A phenylalanine sits on a loop of a bacterial phosphohistidine phosphatase, at a site it shares with a tryptophan and many charged residues. That site is the target of a 78-residue minibinder. All structures and outcomes here come from computer models and have not been tested in the laboratory.

Target sequence: MKQLYLMRHAKSEWDDPELDDHDRPLSVRGERAAPLMADHLKGRAVQPGLILCSTARRTRDTLGFLAPVLDGVPVLFERQVYTFNPDSLFDRLRLLDDGLKTVLVVGHNPALQDLILMLTEGQAVTAARKALEDKFPTAAYAELDLDIGSWRDLATGCGRLAHFMRPRDLA

Starting binder: MEEDVRALVRRLARGELTEEQSADVFHALVDKFGDRRAIERLLADAAERDPDAQQFISRIFDHADDFLRRKRGLPLRT

A model of the two together, with the target as the first chain:
Amino acid sequence: MKQLYLMRHAKSEWDDPELDDHDRPLSVRGERAAPLMADHLKGRAVQPGLILCSTARRTRDTLGFLAPVLDGVPVLFERQVYTFNPDSLFDRLRLLDDGLKTVLVVGHNPALQDLILMLTEGQAVTAARKALEDKFPTAAYAELDLDIGSWRDLATGCGRLAHFMRPRDLA
Amino acid sequence: MEEDVRALVRRLARGELTEEQSADVFHALVDKFGDRRAIERLLADAAERDPDAQQFISRIFDHADDFLRRKRGLPLRT
């Protein structure tokens, strides 16, 4: 069995029109939300074997708030995770080493939301699943339990939503 | 739906819309077709093909639920 954790970056700042999208920092609101999520991950003893993080500044900044809680977890910053398309994430995850049981992705919507819905298709529709389908907001965090033995077996409907948390549920 | 999203992308790439006008057009498309996720998928595909539009499309995604709906946007100046 594999586990996939997913976090959408915290809210971005848009005040500087000369910045490329890749380089946009977190907003003040984003910098307030990320520590709440870090405390939540600490309370759940979250410890993945690997973090895949988008190269975008907003995802790196979000991960920076998580770093004290995720001490010692290897991080890969990958341009392939800087994507709006769930298929890019899906393809990347299928290439993961099978020695990795749990992986955290720090990335972007709609790619994250669409990937979660694809992987949980056909599963029981819980209140959490309905809420996630309605909105996967900035800094939201999800845990999927995947009924697969190899990352190469990743497929539509292979998992279930085990946990979903948003900053507004912690504030 | 595809034609309407393509028109939005062209206007974004040409710098023809303010941030507020972009939000207004996006929400009008969502209202018209009733399928936000399909519109978002078309925009995501466009962002990968059109660097000039990518920044504006990314802003829509990062603020889609937080964009203020306005009664009517101001016309884009040409």

The binder meets the target mainly through helices 3 and 4. Each mutant is made from, and compared with, the parent, meaning the best design so far.

What happens with A44→W and S58→K together, when both original residues rest on target F84 and the serine also hydrogen-bonds to target D21 and R58? The pair is predicted to diminish binding sharply, and no reliable pose emerges. Larger side chains may crowd F84, and lysine may repel target R58, but neither replacement can be blamed alone.

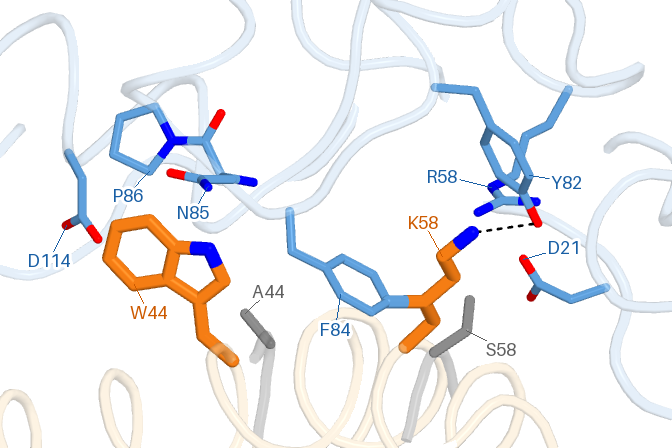
Binder A44→W and S58→K near target D21, R58 and F84, with old side chains gray, new ones orange and target residues blue. In every panel, a dashed line is a polar contact in that particular model; the discussion ignores those that don't recur across predictions.

Binder Q54, in helix 4, only grazes target Y82 and F84, so what does Q54→F do? It is predicted to boost binding, and this mutant becomes the parent. The phenylalanine lies against target D21, Y82 and F84. Burying aromatic surface probably outweighs the loss of binder E48's hydrogen bond to target T83.

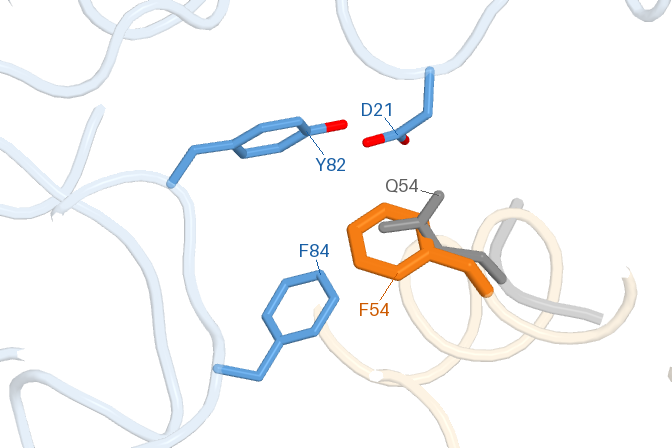
Binder Q54→F beside target D21, Y82 and F84.

How does D66→W fare farther along helix 4, where the aspartate forms a salt bridge with target K11? It is expected to reduce affinity greatly. Tryptophan hardly reaches the lysine, apparently giving up a charge pair for almost no packing.

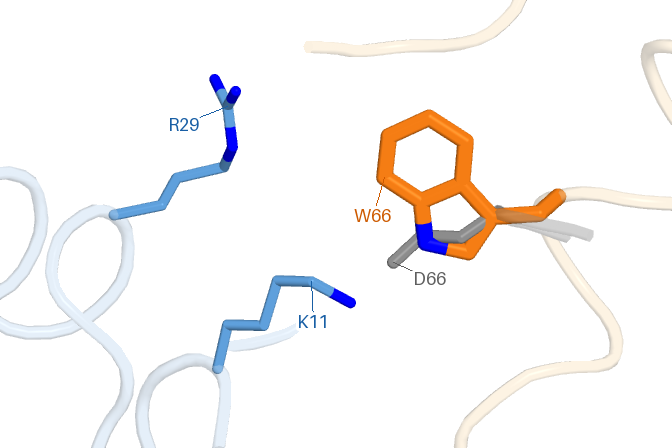
Binder D66→W near target K11 and R29.

What about S58→W, at the serine touching target D21, R58 and F84? This is predicted to be harmful. The tryptophan hydrogen-bonds to target D21 and Y82 and presses against T83, F84 and H108, but the bond to target R58 disappears. Despite the added contacts, a small polar residue seems to fit better.

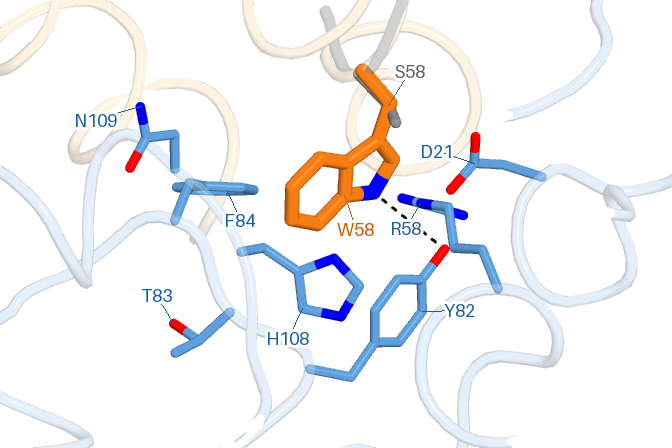
Binder S58→W among target D21, R58, Y82, F84 and H108.

In helix 3, binder A47 lies against target F84. What follows from A47→R? Binding is predicted to diminish greatly, and the binder can no longer be placed with confidence. A long, charged side chain probably cannot fit where a methyl group meets the ring.

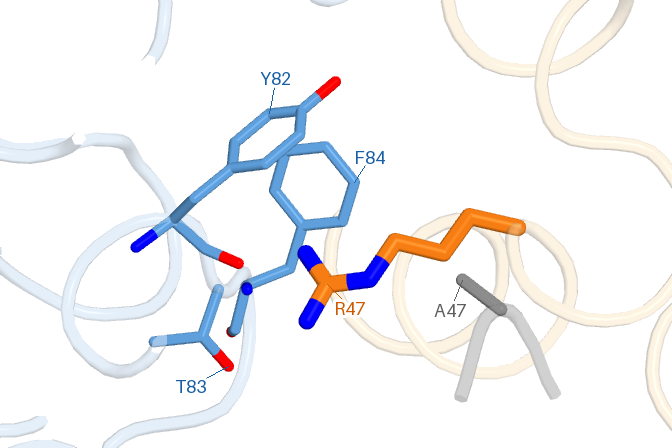
Binder A47→R, overlaid on the parent's pose, near target Y82, T83 and F84.

Does R77→E matter, given that this arginine in the binder's terminal loop has no lasting contact with the target? The replacement is expected to enhance affinity and is carried forward. Glutamate forms salt bridges with target K135 and R168, and a backbone hydrogen bond links it to R29. The negative charge likely draws the loop onto this basic patch.

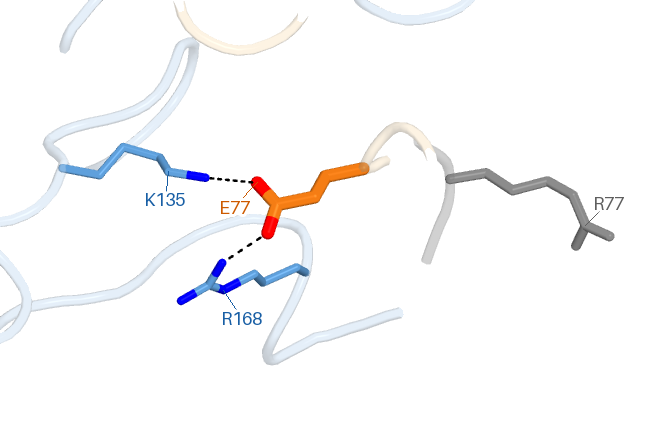
Binder R77→E near target K135 and R168, with the old binder overlaid on the new pose.

Binder F54 leans on target Y82 and F84, while binder D66 now pairs with target K11 and R29. What if F54→Y and D66→R come together? The combination is predicted to be very harmful, leaving no dependable pose. Arginine facing two positive residues is a plausible cause, although the tyrosine's part cannot be separated.

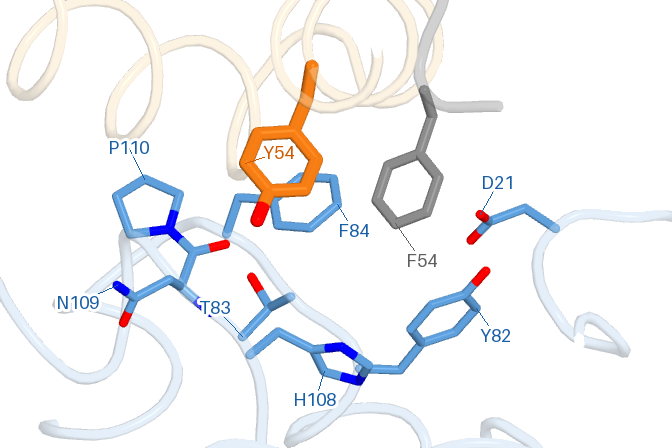
Binder F54→Y, overlaid on the parent's pose, near target D21, Y82 and F84.

Binder R41, in helix 3, touches target P86 and pairs with D114, and binder E77 holds the basic patch. How do R41→Y and E77→R turn out? They are expected to reduce affinity substantially. Tyrosine merely brushes target N85 and D87, and the restored arginine finds no stable partner. Losing salt bridges in both places probably accounts for the drop, in unknown proportions.

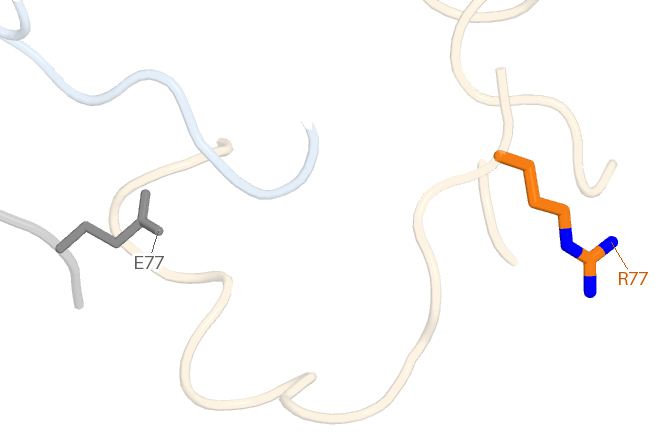
Binder E77→R, with the old binder overlaid on the new pose and no target residue close enough to draw.

What comes of E40→D, which shortens a helix 3 side chain resting on target P110? It is predicted to diminish binding. Aspartate still touches P110 but also sits against target D114, where the two negative charges likely repel.

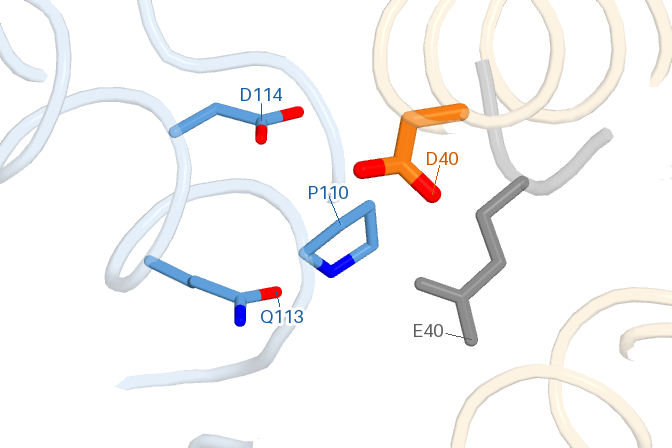
Binder E40→D beside target P110, Q113 and D114.

In helix 4, binder R59 contacts target W14 and R24 and hydrogen-bonds to the backbone of target L19, while binder D65 lies against target K135. What is the effect of R59→K with D65→N? This mutant is predicted to be strongly harmful. Lysine keeps only the W14 contact, and asparagine scarcely meets K135. Arginine's broad hydrogen-bonding tip, aspartate's charge or both may be needed.

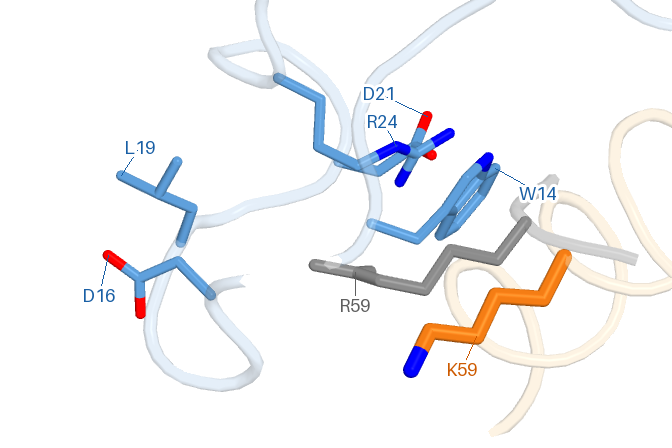
Binder R59→K near target W14, L19 and R24.

Binder D62, also in helix 4, forms salt bridges with target R24 and R58 and hydrogen bonds with H9, K11 and S12. What if D62→A accompanies F54→W, at the ring beside target Y82 and F84? The pair is expected to reduce affinity. The binder shifts, tryptophan adds hydrogen bonds to target D21 and Y82, and alanine touches only target W14. The lost polar network may be responsible, though the larger ring could contribute.

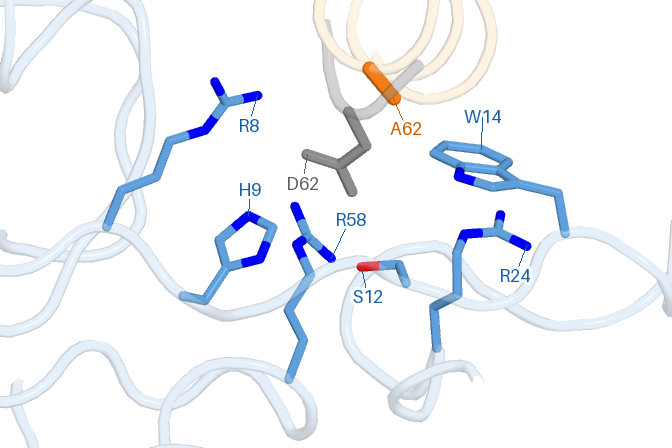
Binder D62→A among target H9, S12, W14, R24 and R58.

Binder E19, in helix 2, rests on target W14, whereas binder F56, in helix 4, has no consistent target contact. Where do E19→A and F56→P lead? Together they are predicted to be helpful, and both pass into the parent. Neither new residue holds onto the target. Elsewhere, binder D62 gains contacts with target R8 and W14 and binder D45 bonds to target N85, while other hydrogen bonds vanish. These contacts do not clearly explain the gain, particularly as proline usually disturbs helices.

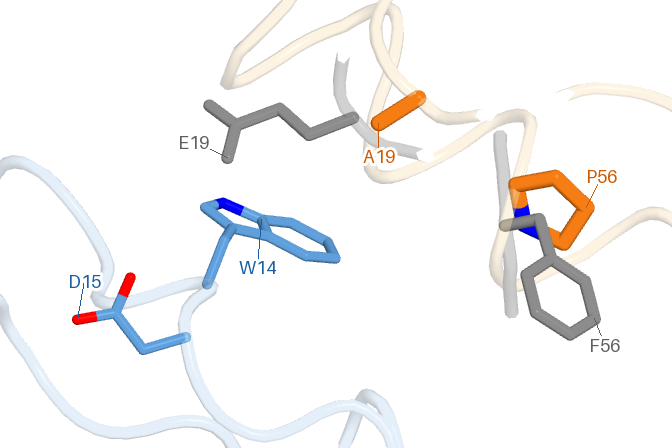
Binder E19→A and F56→P, with target W14 and D15.

How does the design respond to E77→K, at the glutamate paired with target K135 and R168? The replacement is predicted to diminish binding severely, and no trustworthy pose results. Repulsion from the basic patch is the likely reason, consistent with arginine's poorer showing here.

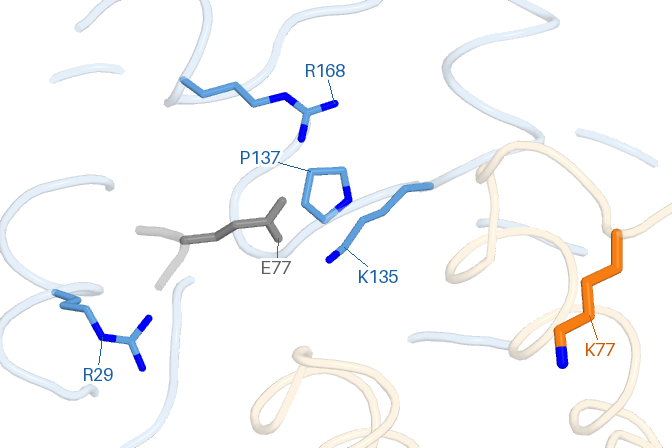
Binder E77→K, overlaid on the parent's pose, near target R29, K135 and R168.

Next door, binder L76 lies along target R29, so what does L76→Q bring? It is predicted to be harmless but no real help, and the parent keeps leucine. Glutamine makes the same contact, suggesting that a hydrophobic side chain is not required.

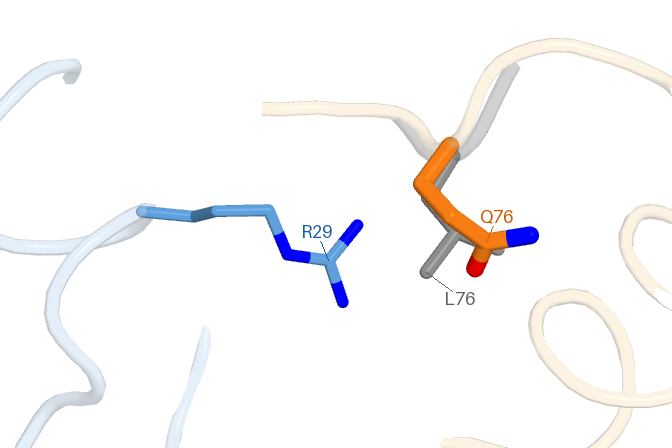
Binder L76→Q beside target R29.

Binder F61, in helix 4, nestles against target F84 and P110 and has a backbone hydrogen bond with target R8. What results from F61→E? It is expected to reduce affinity markedly. The backbone bond and P110 contact survive, but the F84 contact goes. A carboxylate is probably a poor substitute for a ring on this nonpolar surface.

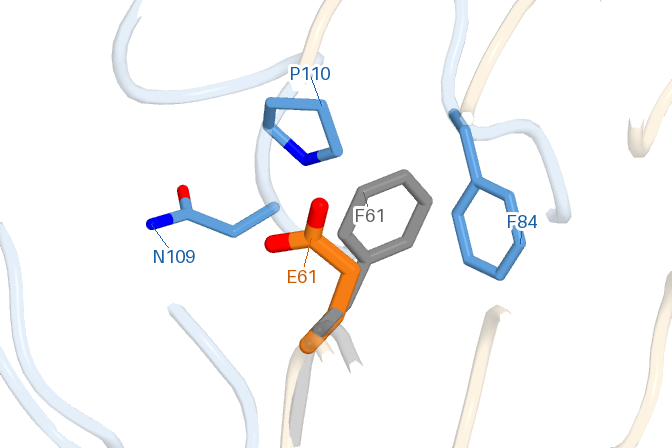
Binder F61→E near target F84, N109 and P110.

The best design overall carries E19→A, Q54→F, F56→P and R77→E. It has a confidently modelled interface and is predicted to bind far better than the starting binder.

Final binder: MEEDVRALVRRLARGELTAEQSADVFHALVDKFGDRRAIERLLADAAERDPDAFQPISRIFDHADDFLRRKRGLPLET

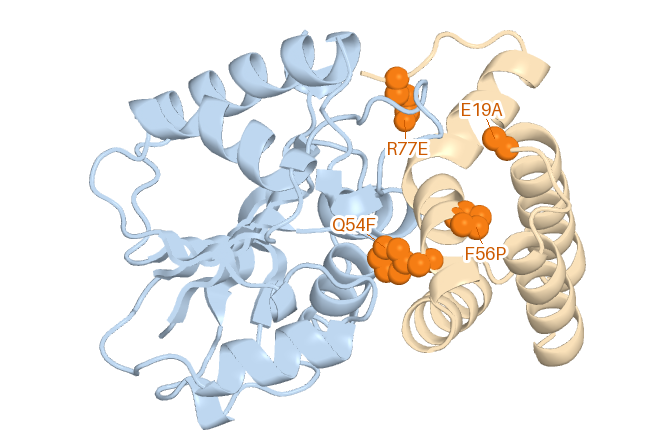
The whole final complex, with the target pale blue, the binder pale orange and side chains that differ from the start as orange spheres.

The predictions favor a binder that surrounds target F84 with phenylalanines at positions 54 and 61, alanine at 47 and probably 44, and a small hydrogen-bonding residue at 58. They also favor acids facing the target's basic residues: binder D66 toward K11 and R29, and binder E77 toward K135 and R168. Paired replacements support, less directly, keeping binder R41, R59, D62 and D65, and favor binder A19 with P56 for unclear reasons. Position 76 accepts leucine or glutamine. The choices to avoid in the binder are bulk at 47 or 58, an acid at 61, the shorter acid at 40, loss of the acid at 66 and positive charge at 77.